# A nanobody against the sheet face of CyaY

The binder covers a stretch of β-sheet and adjoining loops on the iron donor protein CyaY, from a Rickettsiales endosymbiont of Stachyamoeba lipophora. Aromatic and aliphatic side chains mix with polar ones across this surface.

Target sequence: MQMNVIAKAKEEIEVLFDLIDAYDEYEVDLTQGILYIETDFGSYVINVHEVMQELWVSSPKTGAHHFKFDIIQQQWITAKNKELRELFTTELNIKF

Starting nanobody: QVQLVESVGGLVQPGDSLRLSCAASGPHFDLWAFAWFRQVPGKEREFVSHIRPDGTTYYADSVEGRFTISRDSAKRTVYLQMNTLAPEDTAAYYCAAIPTVSDGYDDPDYYMSWGQGTLVTVSS

Backbone model:
Amino acid sequence: MQMNVIAKAKEEIEVLFDLIDAYDEYEVDLTQGILYIETDFGSYVINVHEVMQELWVSSPKTGAHHFKFDIIQQQWITAKNKELRELFTTELNIKF
Amino acid sequence: QVQLVESVGGLVQPGDSLRLSCAASGPHFDLWAFAWFRQVPGKEREFVSHIRPDGTTYYADSVEGRFTISRDSAKRTVYLQMNTLAPEDTAAYYCAAIPTVSDGYDDPDYYMSWGQGTLVTVSS
């Protein structure tokens, strides 16, 4: 079970890439494990921070978000209990 | 990852100025944040300065007013202008980069890419 959280983070980035790439209004680029999403109001940057074992998101609307994996809920959650996929649903209207 | 290469440092006298550059290769330079750290042998890396994609800058108290960080998107380069150098500024200087804005800009553990470092010596 070594490095399970990092593997899950990389899998989540791939899910985001595949889903968001299907939307005509956004341009996505996944390069060297970093996901860039270009919108008409700015760019998102999503990366895995291996030392902290977190998923980091920079939002042009809401700033920096640092997600930890919650094993019980099987979700990526900030310290304020904000969920990763909810962020993208709210800000980009992504349907998961 | 972004590759970072610092310019050659130098040996200078107290009161002198020196400008370091850090060439960054890789896509999306405009979305990366950059920092300078320094290290004296036997001590931990010390935060010097940070610059965000939007140009906002931060400085350690020990260098504020003397050092200036800047970035040039056309040249894909980050600079550290060091004025009024003192012997206490003698250190290896490192360029660092991260693709995401973070409140922990002064924590070396938050940075994903590092240069090899360049020595600046200010004579005593």

Numbering is sequential along each chain and follows no antibody scheme. CDR1 lies over target Ile34, Tyr36 and Val45, while CDR3 reaches target Asn47, His49 and Trp56. All structures and binding effects here are computed, not measured. Each candidate is built on and compared with the reference, the best design so far. Substitutions are always in the binder.

## Contacts from both loops

The first candidate, His28Asn in CDR1 with Asp109Tyr in CDR3, is predicted to bind far worse. In the reference, His28 hydrogen-bonds to target Asp29 and rests on Tyr36, while the backbone of Asp109 bonds to target His49. The candidate has no reliable placement, and neither substitution can be blamed individually.

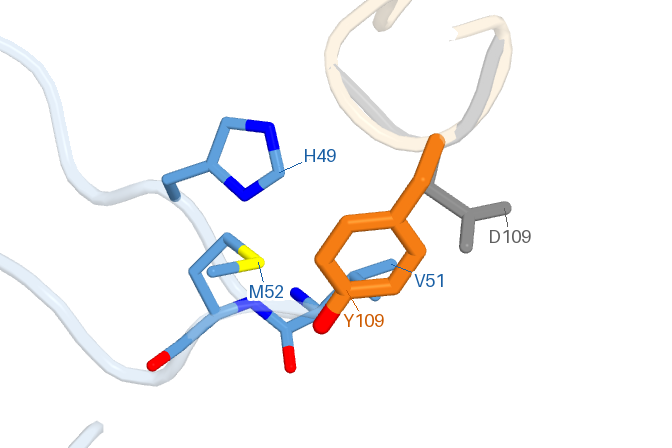
Asp109Tyr overlaid on the reference pose near target His49, Val51 and Met52, with the old side chain gray, the new one orange and target residues blue. Here and below, any dashes link polar atoms that lie close in one sampled model; a bond that most other predictions lack is treated as absent in the text.

Ile98Pro with Tyr111Ile, both in CDR3, brings a large predicted loss. Ile98 lies against target Trp56, and Tyr111 only grazes His49. The new pose is uncertain. Proline may distort the loop, but its effect is not isolated.

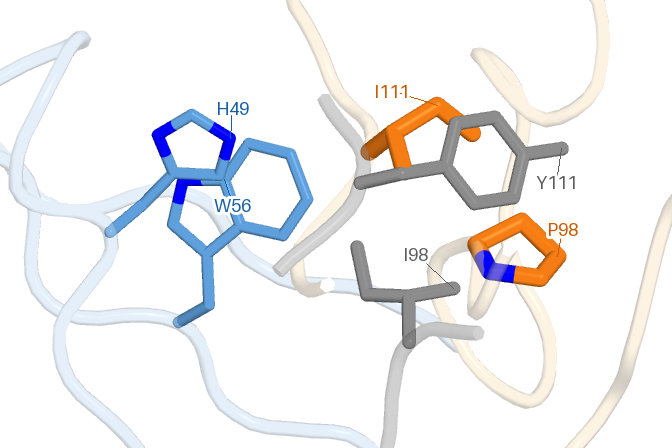
Ile98Pro and Tyr111Ile with target His49 and Trp56.

With Leu31Phe in CDR1 and Tyr110Lys in CDR3, the modelled interface deteriorates sharply. Leu31 sits against target Tyr36, Ser43 and Val45. Tyr110 leans on target Met52 and Trp56 and bonds to His49 through its backbone. Added bulk or added charge could disturb these largely nonpolar contacts, though no dependable pose shows which.

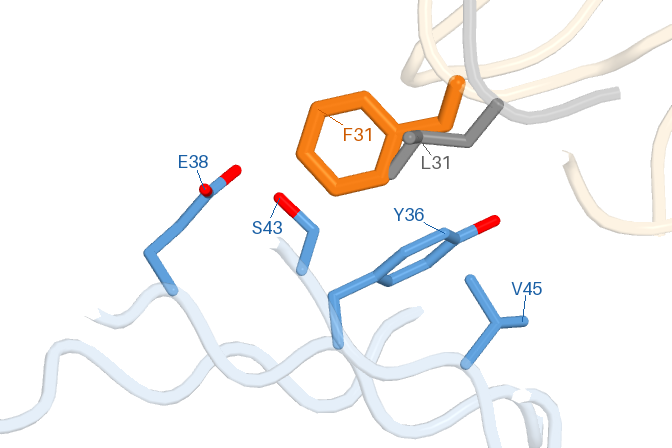
Leu31Phe with target Tyr36, Glu38, Ser43 and Val45.

His28Arg with Pro99Gln, in CDR3, increases predicted affinity. Arg28 keeps the contact with target Tyr36 and trades the Asp29 hydrogen bond for a salt bridge to Glu38. Pro99 rests on target Ile34 and Asn47, whereas Gln99 lies against Val45 and hydrogen-bonds to the backbone of Val45 and Trp56, which proline cannot do as it has no donor.

Elsewhere, binder Pro27 gains contact with target Tyr36, and Met112 with His49 and Trp56. Binder Trp32 loses its bond to Tyr36, and Thr100 its Asn47 bond and Trp56 contact. The pair shares the credit and becomes the reference.

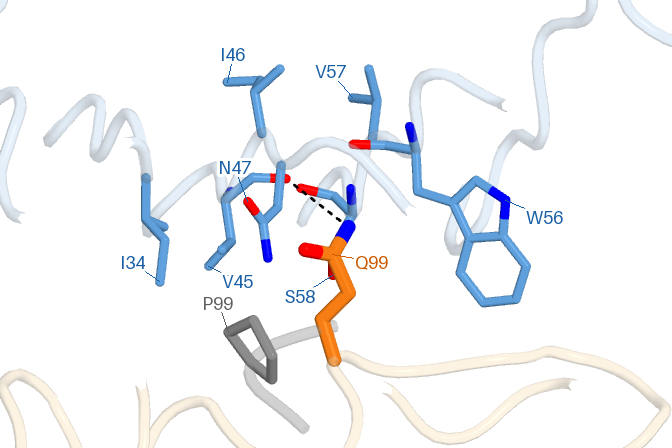
Pro99Gln with target residues including Ile34, Val45, Asn47 and Trp56.

## The patch beneath binder Leu31

Leu31Gly alone is predicted to bind much worse. Glycine removes the side chain that covers target Tyr36, Ser43 and Val45, and the binder no longer docks convincingly. Lost nonpolar contact and a looser loop are both possible causes.

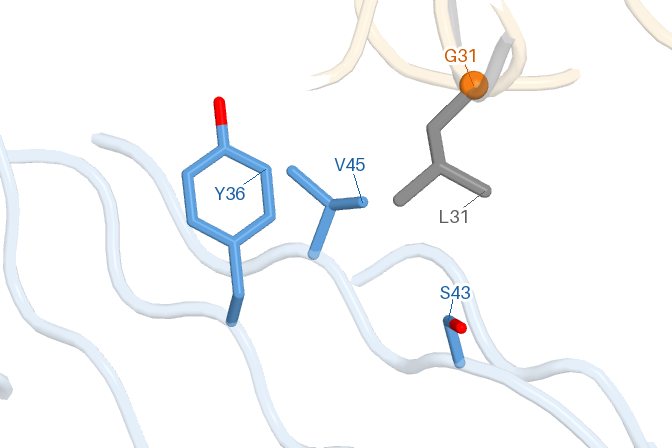
Leu31Gly overlaid on the reference pose, with target Tyr36, Ser43 and Val45.

For Leu31Ala, predicted affinity also falls steeply, and the pose is again unresolved. Alanine lacks glycine's flexibility, so the likelier common cause is that neither fills the space leucine occupies.

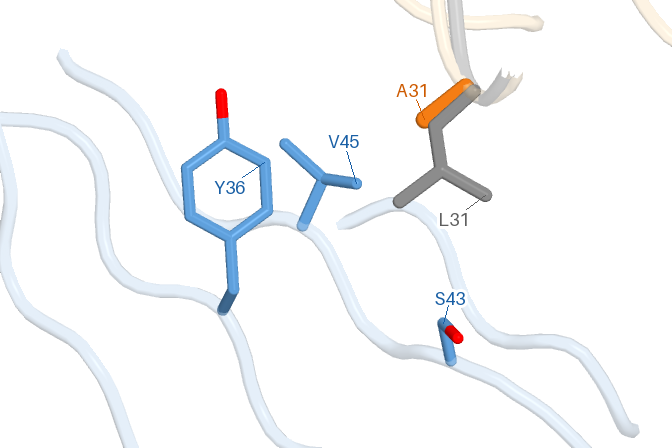
Leu31Ala overlaid on the reference pose, with target Tyr36, Ser43 and Val45.

## CDR3 and the aromatic contacts

Asp107Tyr, in CDR3, gives a predicted gain and is carried forward. Neither side chain touches the target consistently, so direct contacts do not explain it. Binder Trp32 regains its bond to target Tyr36, and framework residue Gln1 swaps a bond to target Gln32 for one to Asn47. Gln99 loses its bond to the Trp56 backbone. An indirect effect on loop shape or charge is possible.

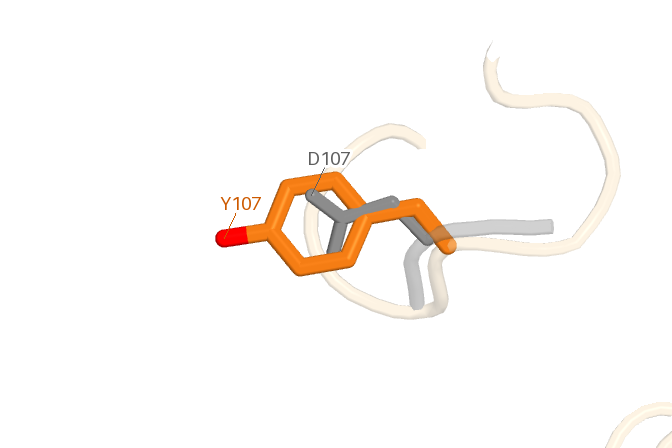
Asp107Tyr, with no target residue close enough to be drawn.

Trp32Phe in CDR1 together with Ile98Val makes the modelled interface far worse. Trp32 covers target Ile34 and hydrogen-bonds to Tyr36. Phenylalanine lacks the ring NH for that bond, and valine offers target Trp56 less surface than isoleucine. Without a settled pose, the two effects cannot be separated.

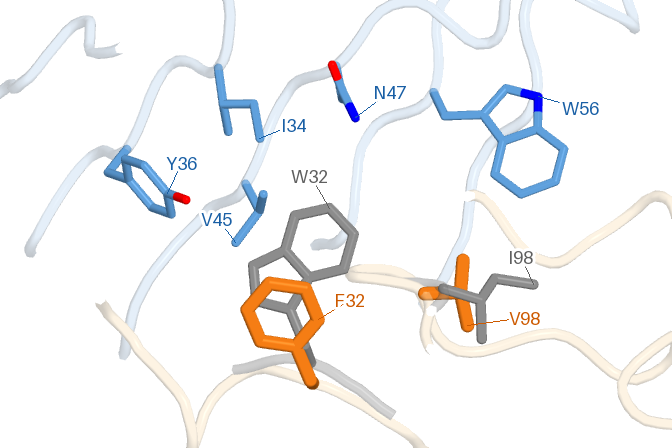
Trp32Phe and Ile98Val with target Ile34, Tyr36, Val45, Asn47 and Trp56.

Tyr110Asn causes a large drop in predicted affinity. The tyrosine now contacts target His66 as well as Met52 and Trp56, and the candidate cannot be placed reliably. Asparagine could still offer the backbone bond to His49, which suggests that the broad ring is what matters.

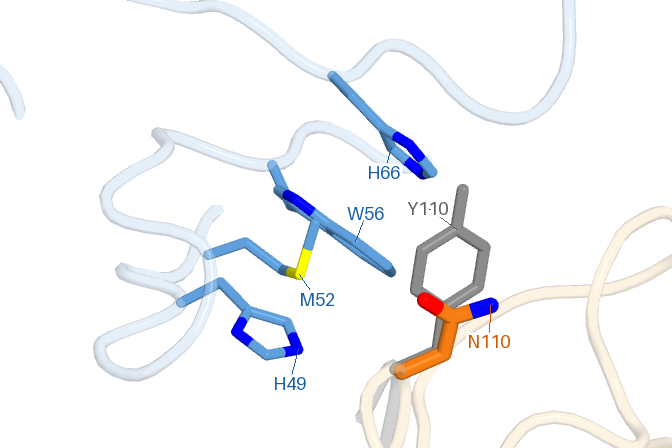
Tyr110Asn overlaid on the reference pose, with target His49, Met52, Trp56 and His66.

Tyr111Phe is predicted to bind far worse. It removes only a hydroxyl from a residue that brushes target His49, yet the pose becomes uncertain. The contacts do not account for this, although the hydroxyl might support the nanobody's own loop.

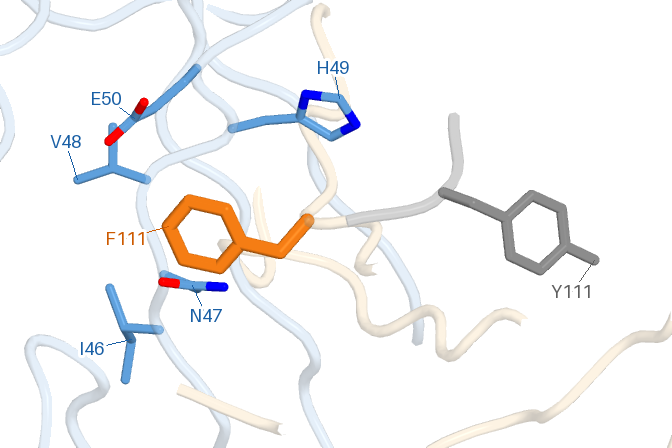
Tyr111Phe overlaid on the reference pose, beside target residues Ile46 through Glu50.

## Around target Tyr36

Arg28Lys results in a large predicted loss. Lysine keeps both the contact with target Tyr36 and the salt bridge to Glu38, but lacks the hydrogen bond that arginine makes to Ser43 in the current reference. Positive charge alone appears insufficient. Arginine's flat guanidinium group may suit the Tyr36 ring better than a flexible amine-tipped chain.

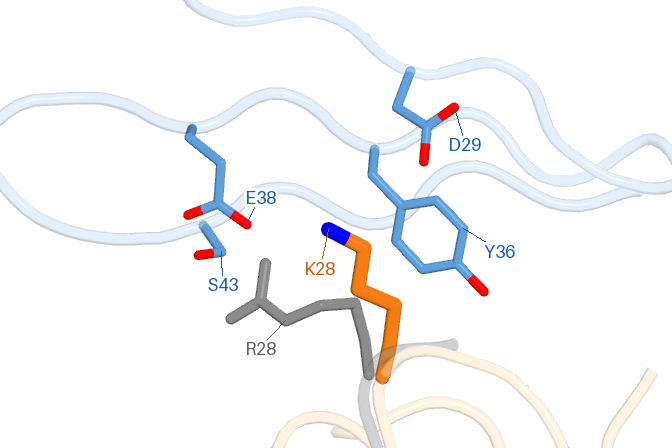
Arg28Lys with target Asp29, Tyr36, Glu38 and Ser43.

With Trp32Ile, the modelled interface deteriorates greatly and no clear pose emerges. Isoleucine is hydrophobic, but it cannot hydrogen-bond to target Tyr36 and offers Ile34 less surface. This single substitution suggests that greasiness alone does not replace the indole.

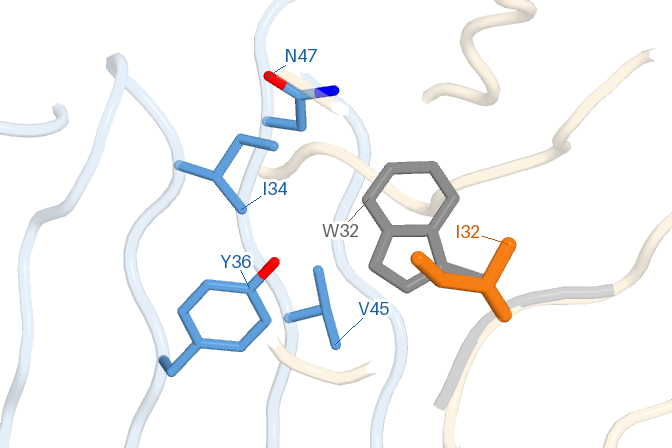
Trp32Ile overlaid on the reference pose, with target Ile34, Tyr36, Val45 and Asn47.

Pro27Gln in CDR1 with Tyr110Leu is predicted to bind much worse. Pro27 touches target Thr31 and Tyr36, and its backbone bonds to Tyr36. Leucine removes the ring lying against target Met52, Trp56 and His66. The placement is unreliable, and the result fits a need for that ring without ruling out a role for proline.

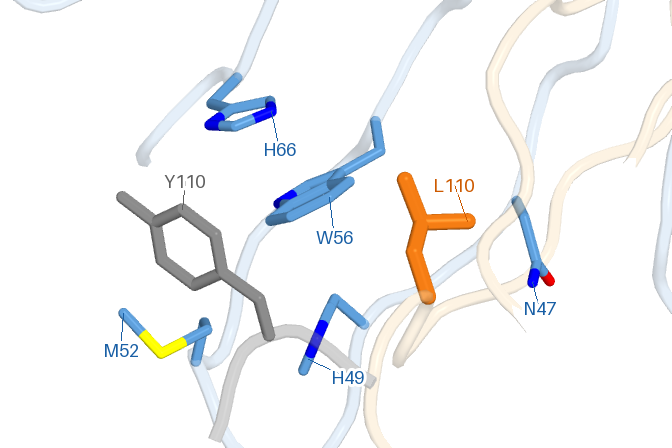
Tyr110Leu overlaid on the reference pose, with target Asn47, His49, Met52, Trp56 and His66.

Arg28Tyr improves the modelled interface and joins the reference. Tyrosine gives up the links to target Glu38 and Ser43, lies against Tyr36 and Asp29, and hydrogen-bonds to Asp29 as the original histidine does. Binder Gln1 gains a backbone-to-backbone bond with target Gln32, and Met112 reaches Asn47, while Pro27 stops resting on Thr31 and Tyr36. Neither the salt bridge nor the Ser43 bond is therefore essential. A broad, flat group able to hydrogen-bond seems to be what position 28 favors.

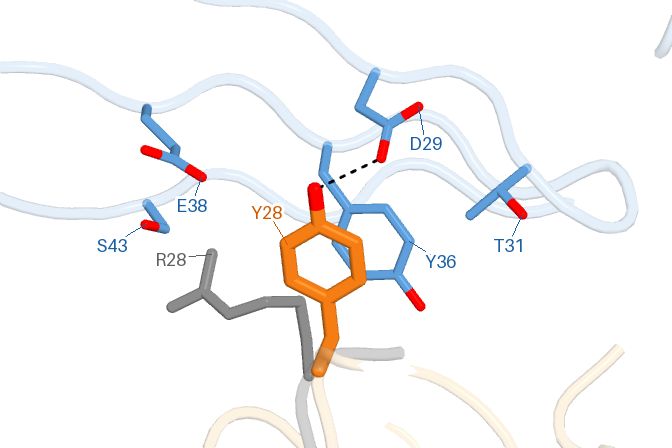
Arg28Tyr with target Asp29, Thr31, Tyr36, Glu38 and Ser43.

## Between target Ile34 and Trp56

Trp32Phe with Val101Ser, in CDR3, decreases predicted affinity sharply. The indole's bond to target Tyr36 is again unavailable, and a small polar side chain replaces a valine that rests on Trp56. The pose is undetermined. Both candidates containing Phe32 fare poorly, but neither tests it alone.

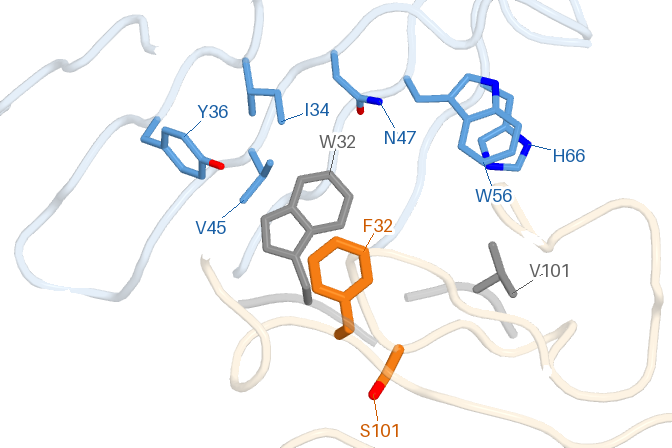
Trp32Phe and Val101Ser with target residues including Ile34, Tyr36 and Trp56.

Gln99Pro with Met112Val, both in CDR3, leads to a large predicted loss. Gln99 lies against target Val45 and Trp56 and bonds to Ser58 and the Val45 backbone. Proline instead returns to Ile34 and Asn47. Met112 spans target Asn47, His49 and Trp56, whereas the shorter valine only skims Asn47 and His49.

The binder shifts: Thr100 settles on target Val45 and Ser58, Val101 leaves Trp56, and Gln1 loses its Asn47 bond and changes how it bonds to Gln32. Lost hydrogen bonds and shorter reach may both contribute.

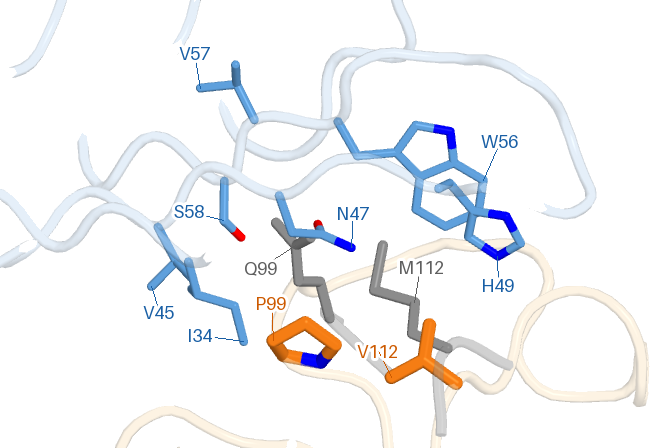
Gln99Pro and Met112Val with target residues including Val45, Asn47, His49, Trp56 and Ser58.

## The whole interface

The best design carries His28Tyr, Pro99Gln and Asp107Tyr. It is predicted to bind far better than the starting nanobody, and its interface is modelled with confidence.

Final nanobody: QVQLVESVGGLVQPGDSLRLSCAASGPYFDLWAFAWFRQVPGKEREFVSHIRPDGTTYYADSVEGRFTISRDSAKRTVYLQMNTLAPEDTAAYYCAAIQTVSDGYDYPDYYMSWGQGTLVTVSS

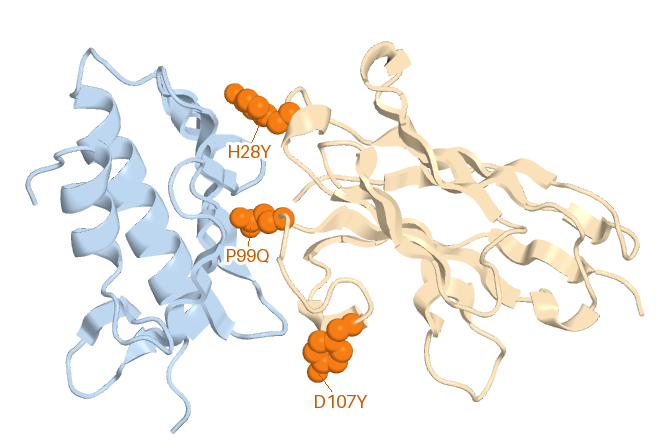
The final complex, with the target pale blue, the binder pale orange and side chains that differ from the start as orange spheres.

The predictions favor a binder that covers both target Tyr36 and Trp56. Around Tyr36, they favor a flat, hydrogen-bonding side chain at binder position 28, with tyrosine the best tried, along with leucine at 31 and tryptophan at 32.

Around Trp56, they favor tyrosine at binder position 110, whose backbone joins that of Asp109 in bonding to target His49. Gln99 supplies hydrogen bonds to the sheet, and Ile98, Val101 and Met112 supply nonpolar contact, though these are only ever changed in pairs of substitutions. Tyrosine is also preferred at 107 and 111, for reasons the contacts leave unclear.

The predictions argue against shrinking Leu31, replacing the rings at 32 or 110, using lysine at 28, or removing the hydroxyl at 111. Even conservative substitutions can be costly on this surface.